# Sequence changes in a minibinder against a Halohasta output domain protein

A protein surface that mixes nonpolar side chains with charges and backbone polar groups makes competing demands on a binder, which must cover the nonpolar parts without stranding polar atoms away from water or a partner. The target here, a halobacterial output domain-containing protein from Halohasta, presented such a site, built from helical segments, a strand and their connecting loops.

Target sequence: MIEDLSPTPADSTGTQTHSFTPSADQSIDVSIIRAVASVSGVDPLSLEPRLYDVVDPDALKRLLNSASSEMRITFLFGVYEVSVTGDGHIFVRDDTTAVQ

Starting minibinder, 79 residues: SSEIKIELEIYINGNDIEIVLRSKNFVYYYELRFEDGKYKKSKVKKEKDENVKAKDIVEKIKENEVGLPKEILEIILEQ

Structure prediction before any mutation:
Amino acid sequence: MIEDLSPTPADSTGTQTHSFTPSADQSIDVSIIRAVASVSGVDPLSLEPRLYDVVDPDALKRLLNSASSEMRITFLFGVYEVSVTGDGHIFVRDDTTAVQ
Amino acid sequence: SSEIKIELEIYINGNDIEIVLRSKNFVYYYELRFEDGKYKKSKVKKEKDENVKAKDIVEKIKENEVGLPKEILEIILEQ
Repeated sequence: MIEDLSPTPADSTGTQTHSFTPSADQSIDVSIIRAVASVSGVDPLSLEPRLYDVVDPDALKRLLNSASSEMRITFLFGVYEVSVTGDGHIFVRDDTTAVQ
Repeated sequence: SSEIKIELEIYINGNDIEIVLRSKNFVYYYELRFEDGKYKKSKVKKEKDENVKAKDIVEKIKENEVGLPKEILEIILEQ
């Protein structure tokens, strides 16, 4: 019997956030590049813009290595909004409502 | 115990860092430009309620409950 054809309430929010946990064996800048490339559907080695063109990776690392896990750092990476928390989680938000 | 809670927002925009320290009674905004391997203040905007003394805000920021890196904290507290 068919049941539970209930619509998902968050299906049409227009903005989708993708979350990533970085590997302990990767620097945060590599983790960010891989996260954005994953959302973009491209090879990380081909990703444009380059991370170094949108943020100073050394400044980013210094900010993230501060004492507070509550810190959240946000920057634009192309059309994406990227947030990184002090505990190393990465969030990539597509600011467009266009179908991917 | 303090009733003032500071919320921190950090944005990176190209070579600049934007830092917003926000509470119910004030909003302090700093734009830091990266030059010669370090950040320097390039814009500062401070708004507060008239009943709040700027020195009390500065003392709360010095507690650094939001966890700013020491280098950045020193820069935003610099006169």

All structures and effects on binding were computed by a predictive model, and none was measured. Each mutant was made from and compared with the parent sequence, meaning the best design at that point. Changes always refer to the binder, and target residues are identified as such.

## p.Glu71Leu

Leucine replaced Glu71 in the second helix. The glutamate had no assignable partner, because the starting design could not be placed reliably on the target. The mutant underperformed in silico and was dropped. Trading a charge for a nonpolar side chain left the placement unresolved.

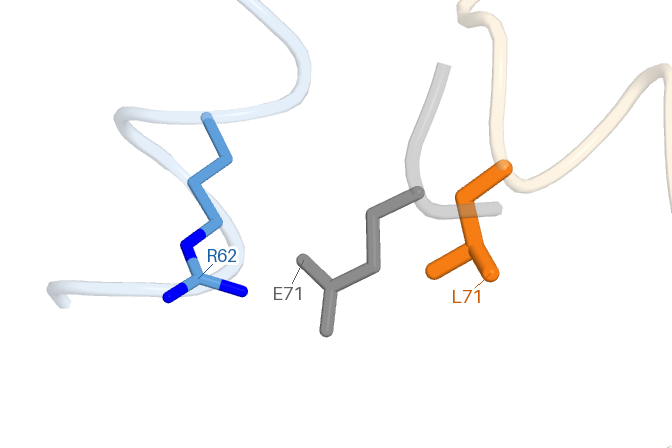
The p.Glu71Leu change near target Arg62, with the old side chain gray, the new one orange and target residues blue, as in all close-ups. Only one of the repeated predictions is pictured each time, with dashes for its possible hydrogen bonds; the text goes by what most predictions agree on, which may be fewer bonds.

## p.Tyr11Gln, p.Ile12Gly and p.Gly67Gln

Tyr11 and Ile12 in the first strand became glutamine and glycine, and loop residue Gly67 became glutamine. None had defined contacts. This mutant came out behind in the prediction, still without a dependable binding mode. Glycine may have weakened the strand, although its effect was not isolated.

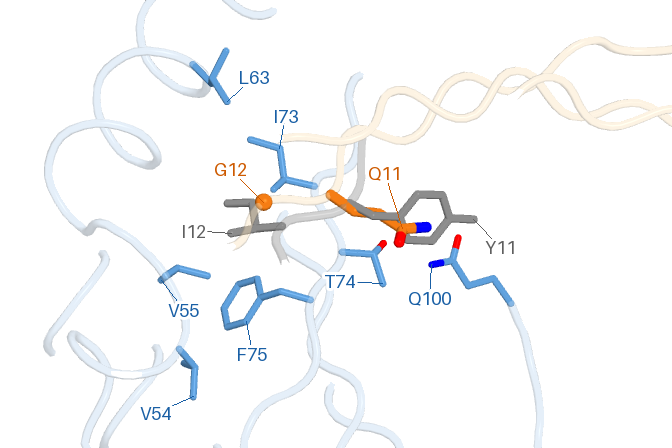
The p.Ile12Gly and p.Tyr11Gln changes with target Val54, Val55, Leu63, Ile73, Thr74 and Phe75.

## p.Ile10Tyr, p.Tyr11Phe, p.Gly14Ser and p.Glu71Gln

The first strand received tyrosine at position 10 and phenylalanine at 11, while loop Gly14 became serine and helical Glu71 became glutamine. The old residues had no established partners. The combination was expected to reduce affinity and was set aside. Its docking was too uncertain to suggest why.

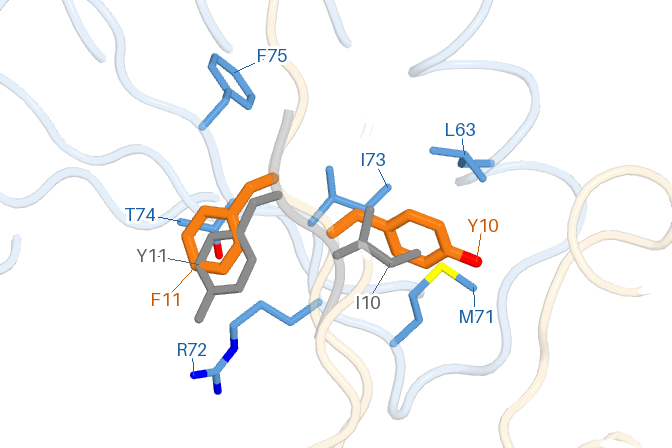
The p.Ile10Tyr and p.Tyr11Phe changes with target Leu63 and Met71 through Phe75.

## p.Ile10Asn

Ile10, still without assigned contacts, was changed alone to asparagine. The prediction put the mutant behind the parent sequence. No reliable interface appeared, but asparagine generally suits strands less well than isoleucine, which may have contributed.

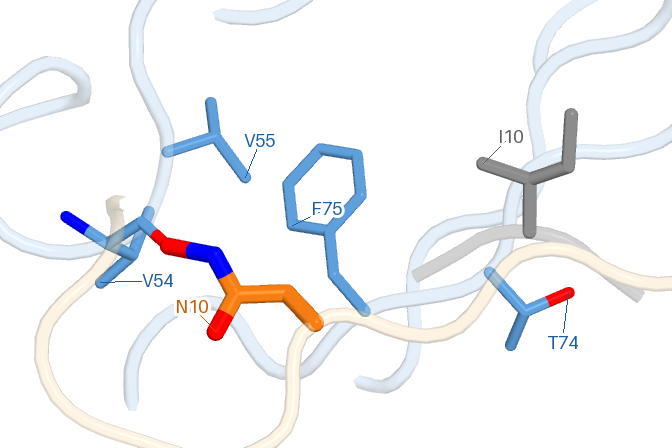
The p.Ile10Asn change, with the old binder superposed on the new pose, near target Val54, Val55, Thr74 and Phe75.

## p.Leu8Trp, p.Gly14Met, p.Val66Ile and p.Glu71Ala

Larger nonpolar residues replaced Leu8 in the first strand and Gly14 and Val66 in loops, and Glu71 was shortened to alanine. None had a known partner. In silico, the mutant underperformed, and its uncertain placement offered no explanation.

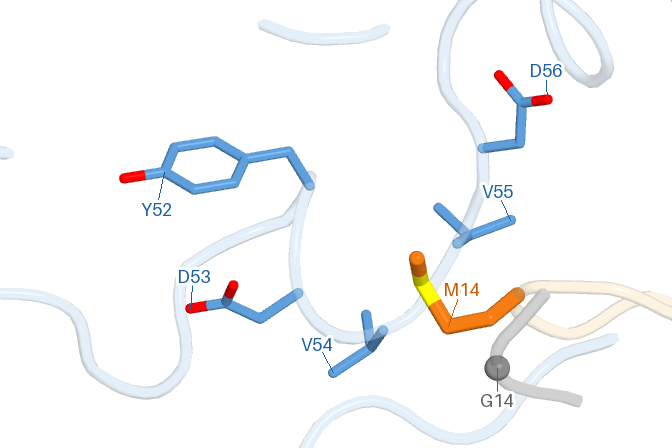
The p.Gly14Met change with target Tyr52 through Asp56.

## p.Tyr11Asp, p.Pro69Tyr and p.Glu71Gln

Strand residue Tyr11 became aspartate, loop residue Pro69 became tyrosine and Glu71 lost its charge, all at positions with undefined contacts. Reduced affinity was predicted, and the changes were discarded. The binding mode remained unsettled, so the cause could not be traced.

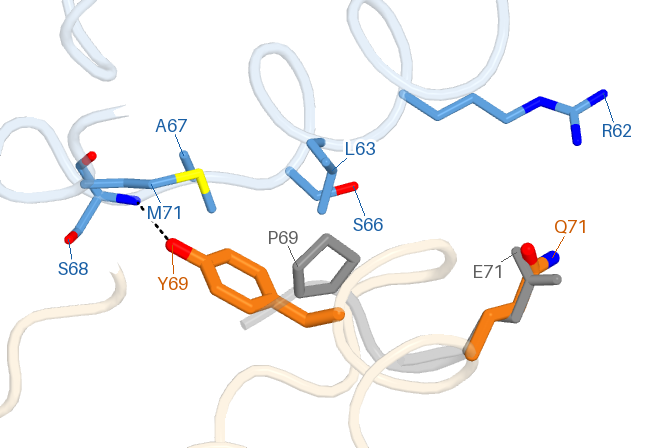
The p.Pro69Tyr and p.Glu71Gln changes with target Arg62, Leu63, Ser66, Ala67, Ser68 and Met71.

## p.Tyr11Asp, p.Leu68Gln and p.Pro69Glu

Aspartate at position 11 was combined with glutamine and glutamate in place of loop residues Leu68 and Pro69, again with no prior contacts to consult. The mutant came out behind in the prediction. It too lacked a trustworthy pose, leaving the role of the added polarity unclear.

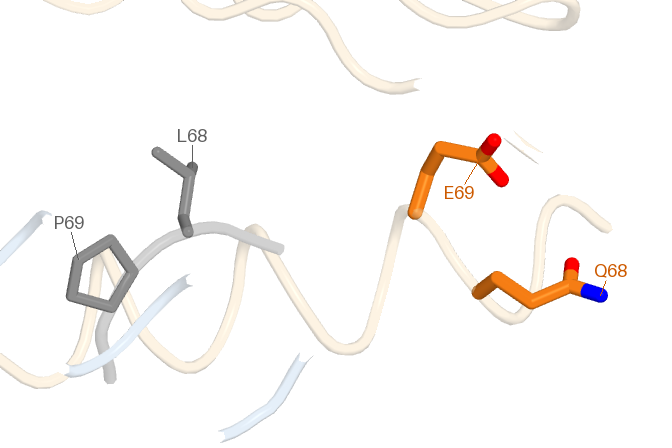
The p.Pro69Glu and p.Leu68Gln changes, with the old binder superposed on the new pose and no target residue close enough to draw.

## p.Leu68Asp

Leu68, which had no identified partner, was changed alone to aspartate. This mutant underperformed in silico and was not retained. The loop may have preferred a nonpolar residue here, but there was no credible interface against which to check that inference.

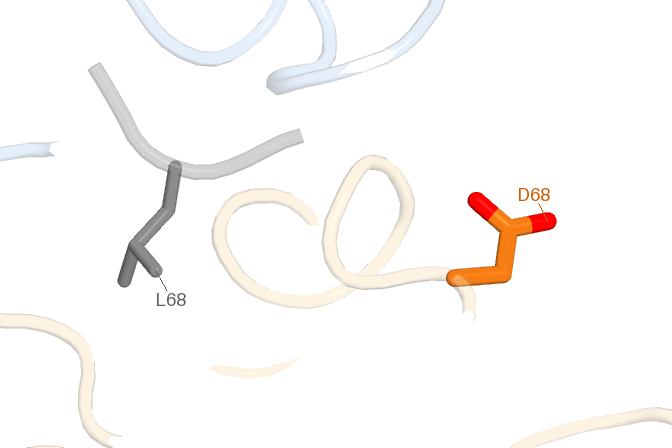
The p.Leu68Asp change, with the old binder superposed on the new pose and no target residue within drawing range.

## p.Asn15Lys

Lysine replaced Asn15, a residue without assigned contacts in the loop after the first strand. The mutant came out ahead in the prediction and became the parent sequence. The binder now had a definable pose, in which Lys15 grazed target Asp56. Attraction between opposite charges may have helped to orient it, although the contact was marginal.

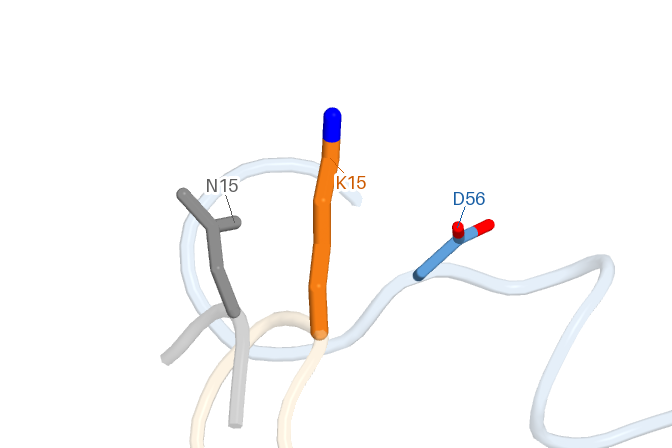
The p.Asn15Lys change with target Asp56.

## p.Ile10Glu, p.Phe34Tyr, p.Pro69Asp and p.Ile72Val

Acidic residues replaced Ile10, which had rested on target Met71 and Ile73 and shared a backbone hydrogen bond with target Thr74, and Pro69, which had lain against target Ser66 and Met71. Phe34 in the third strand, in contact with target Arg62, became tyrosine. Ile72 in the second helix, with no persistent contact, became valine.

The mutant fell far behind in the prediction and was rejected. The defined pose was lost, plausibly because charges had entered two largely nonpolar contacts, though no single change could be blamed.

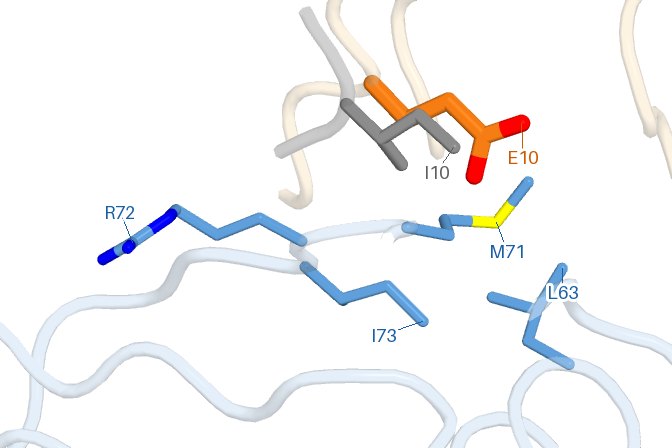
The p.Ile10Glu change, with the mutant superposed on the earlier design's pose, near target Leu63, Met71, Arg72 and Ile73.

## p.Tyr39Phe

This change removed the hydroxyl from Tyr39 in the fourth strand, which had only brushed target Ala59 and Arg62. The mutant outperformed the parent sequence by a wide margin in silico and replaced it.

Phe39 settled against target Ala59, Arg62 and Leu63. Binder Phe34 gained contact with target Asp56 and Asp58, and binder Leu8 formed a backbone hydrogen bond with target Arg72. In exchange, binder Ile12 left target Leu60 and Leu63, and binder Gly14 lost its backbone bond to target Asp56. A hydroxyl is costly to bury without a partner, so its removal probably let the ring sit closer to the target helix.

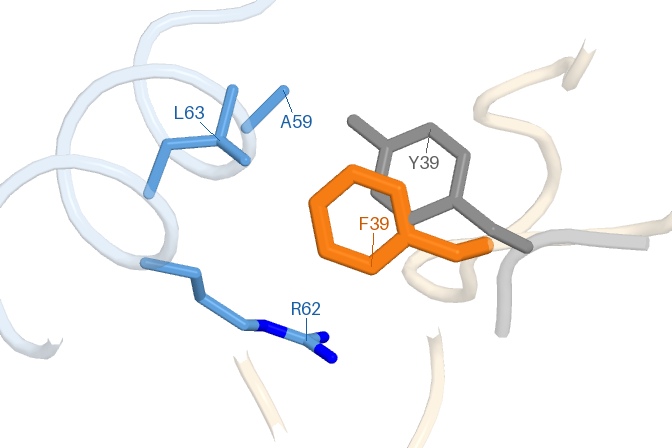
The p.Tyr39Phe change with target Ala59, Arg62 and Leu63.

## p.Ile12Met, p.Glu65Thr and p.Leu68Arg

Methionine replaced Ile12, which had contacted target Val55 and Ile73 and paired with the backbone of target Thr74. Loop residue Glu65, linked to target Ser68 by a backbone hydrogen bond, became threonine. Leu68, in light contact with target Ser66 and Met71, became arginine. Together the changes were expected to reduce affinity sharply, and none was kept.

Met12 additionally reached target Ala59, Leu60 and Leu63, and salt bridges joined binder Arg68 to target Glu70 and binder Lys15 to target Asp56. However, binder residues 65 to 67 lost hydrogen bonds to target Ser66 and Ser68, and binder Pro69 left target Leu63. Disruption of this loop appeared to outweigh the gains.

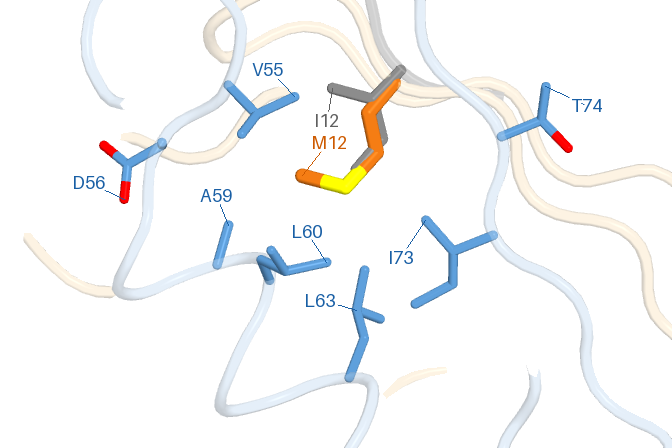
The p.Ile12Met change with target Val55, Asp56, Ala59, Leu60, Leu63, Ile73 and Thr74.

## p.Ile12Leu, p.Phe34Tyr, p.Lys48Gly and p.Asn64Gln

Ile12, still against target Val55 and Ile73, became leucine. Phe34, which had covered target Asp56, Asp58, Ala59 and Arg62, became tyrosine. The other changes affected Lys48 in a loop and Asn64 in the first helix, neither in lasting contact with the target. The mutant outperformed in silico, and all four changes were carried forward.

Leu12 kept the old contacts and added target Leu60 and Leu63, while Tyr34 kept all but target Asp56. That aspartate now made a backbone bond with binder Gly14 and a salt bridge with binder Lys15. Binder Leu8 and Ile10 lost their backbone bonds to target Arg72, and Ile10 also left target Leu63. Fuller nonpolar packing by Leu12 was a plausible, but not isolated, source of the gain.

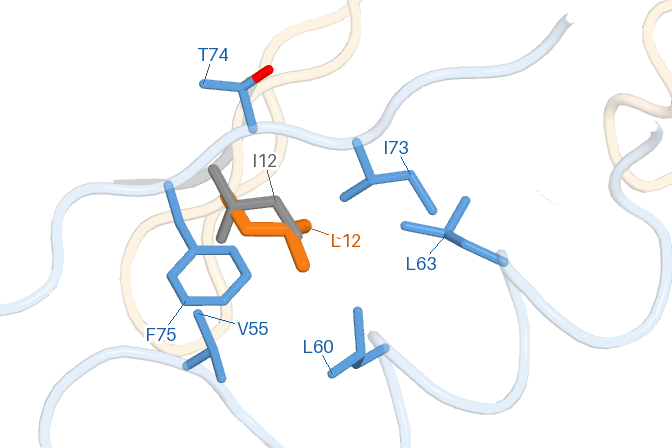
The p.Ile12Leu change with target Val55, Leu60, Leu63, Ile73, Thr74 and Phe75.

## p.Ile10Leu

Ile10, lying on target Met71 and Ile73 with a backbone bond to target Thr74, was exchanged for its isomer leucine. Predicted affinity was essentially unchanged, and the parent sequence stayed. Leu10 traded target Met71 for target Leu63, and binder Gly67 gained a backbone bond to target Ala67. One nonpolar contact seemingly substituted for another.

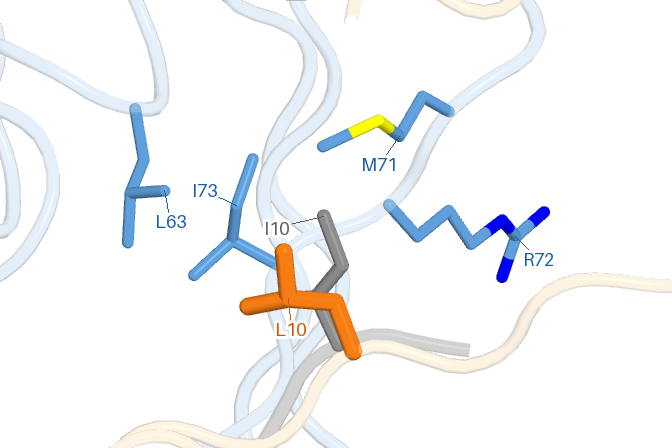
The p.Ile10Leu change with target Leu63, Met71, Arg72 and Ile73.

## p.Val66Ile

Loop residue Val66, which had made backbone hydrogen bonds with target Ser68 and leaned on target Met71, was lengthened to isoleucine. The mutant came out about level in the prediction and was not adopted. Ile66 kept the same contacts, while binder Ile10 regained target Leu63 and the backbone bond to target Arg72. The extra carbon probably mattered little at a position working largely through its backbone.

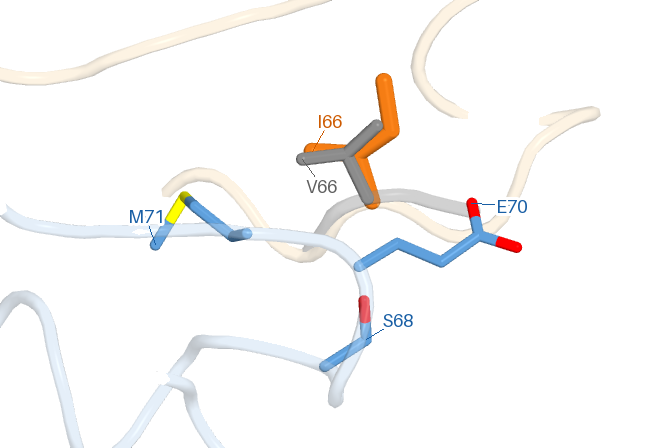
The p.Val66Ile change with target Ser68, Glu70 and Met71.

## p.Tyr34Asn

Asparagine replaced Tyr34, whose ring had lain across target Asp58, Ala59 and Arg62. The mutant underperformed severely in silico and was discarded. Asn34 hydrogen-bonded to target Asp58 and Arg62 and still touched target Ala59, but binder Leu12, Lys15 and Val66 lost packing against target Leu63, Asp56 and Met71, respectively. The new polar bonds apparently could not replace a broad ring that helped seat the wider interface.

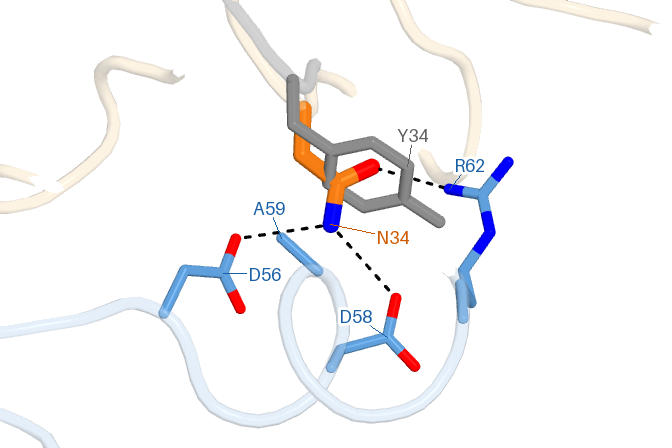
The p.Tyr34Asn change with target Asp56, Asp58, Ala59 and Arg62.

## p.Glu3Asn, p.Glu65Gly and p.Val66Ile

Glu3, a loop residue with no stable contact, became asparagine. Glu65 and Val66, both hydrogen-bonded to target Ser68, became glycine and isoleucine. No appreciable shift in affinity was expected, so the parent sequence was retained. The bonds to target Ser68 survived, and binder Ile10 again recovered target Leu63 and Arg72. The Glu65 side chain thus seemed dispensable for this backbone interaction.

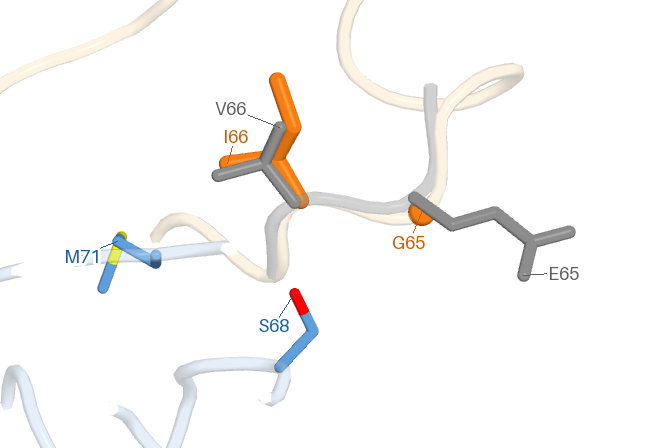
The p.Val66Ile and p.Glu65Gly changes with target Ser68 and Met71.

## p.Leu8Trp, p.Ile10Glu, p.Phe39Trp and p.Gly67Pro

Tryptophan replaced both Leu8, which had skimmed target Met71, and Phe39, which had pressed on target Arg62 and Leu63. Ile10, on target Met71 and Ile73, became glutamate, and Gly67, with a backbone bond to target Ser66, became proline. The prediction placed this mutant far behind, and it was dropped.

Trp8 found no consistent partner, Glu10 lost target Ile73, and Trp39 exchanged target Arg62 for Ala59. Pro67 only grazed target Ser68 and Met71. Binder Glu65 and Val66 each lost a bond to target Ser68, and the salt bridge from binder Lys15 broke. Proline, which restricts the backbone and lacks an amide hydrogen, may have distorted the loop, but the added charge or bulk could also have been responsible.

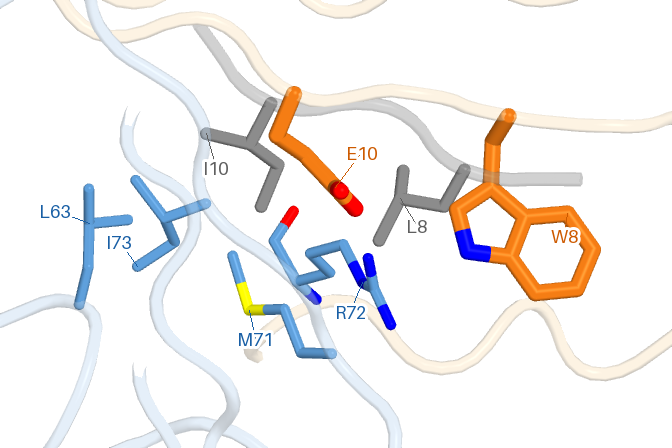
The p.Ile10Glu and p.Leu8Trp changes with target Leu63, Met71, Arg72 and Ile73.

## p.Leu8Ala, p.Ile10Ala and p.Val66Ile

Alanine replaced both Leu8, at the fringe of target Met71, and Ile10, on target Met71 and Ile73. Val66, against target Ser68 and Met71, became isoleucine. The combination was expected to enhance affinity and became the parent sequence.

Ala8 lightly touched target Glu70, Met71 and Arg72. Ala10 retained target Ile73 and made backbone bonds with both target Arg72 and Thr74, while Ile66 preserved the valine's contacts. Binder Glu9 gained a salt bridge with target Arg72, and binder Gly67 a backbone bond with target Ala67. Because p.Val66Ile alone had been neutral, the alanines probably contributed, perhaps by letting the binder and target strands draw closer.

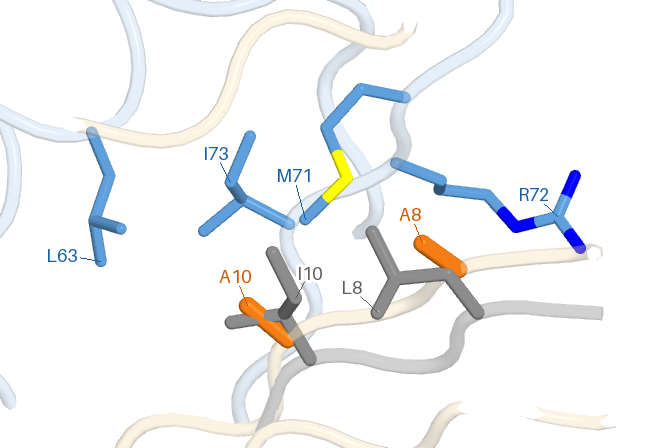
The p.Ile10Ala and p.Leu8Ala changes with target Leu63, Met71, Arg72 and Ile73.

## The accumulated changes and the target's preferences

This last mutant was the best design overall. It came out far ahead of the start in the prediction and had a confidently modelled interface. It carried p.Leu8Ala, p.Ile10Ala, p.Ile12Leu, p.Asn15Lys, p.Phe34Tyr, p.Tyr39Phe, p.Lys48Gly, p.Asn64Gln and p.Val66Ile.

Final sequence: SSEIKIEAEAYLNGKDIEIVLRSKNFVYYYELRYEDGKFKKSKVKKEGDENVKAKDIVEKIKEQEIGLPKEILEIILEQ

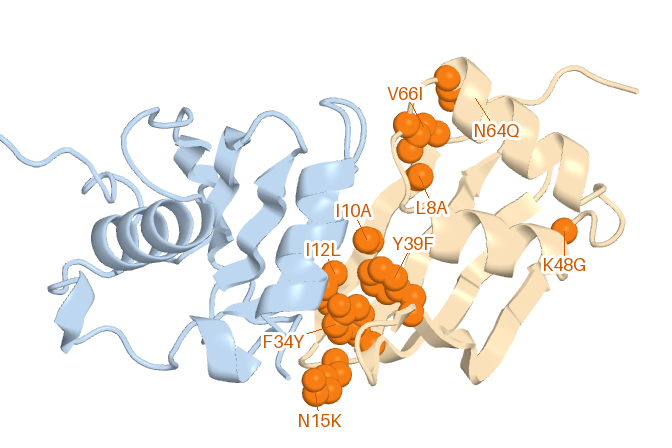
The whole final complex, with the target pale blue, the binder pale orange and side chains that differ from the start as orange spheres.

The predictions favored a binder whose first strand paired, through positions 10 and 12, with the backbone of target Arg72 and Thr74. Aliphatic side chains suited this strand, with alanine at 8 and 10 preferred in combination and leucine at 12 reaching target Val55, Leu60, Leu63 and Ile73. Against the target helix from Asp58 to Leu63, they favored an aromatic ring at binder position 34 and phenylalanine at 39.

Around this core, the favored design held binder residues 65 to 67 to target Ala67 and Ser68 through backbone bonds, with nonpolar binder Ile66 and Leu68 on target Met71 and binder Pro69 on target Leu63 and Ser66. Complementary charges completed the interface, with binder Lys15, Glu9 and Glu71 meeting target Asp56, Arg72 and Arg62, respectively.

The predictions strongly disfavored asparagine at binder position 34 and tyrosine at 39. Asparagine at 10, aspartate at 68 and leucine at 71 also fared worse, though before any pose was defined. Glutamate at 10, tryptophan at 8 or 39, proline at 67, arginine at 68 and replacements of Pro69 appeared only in losing combinations, so the case for avoiding each was less certain.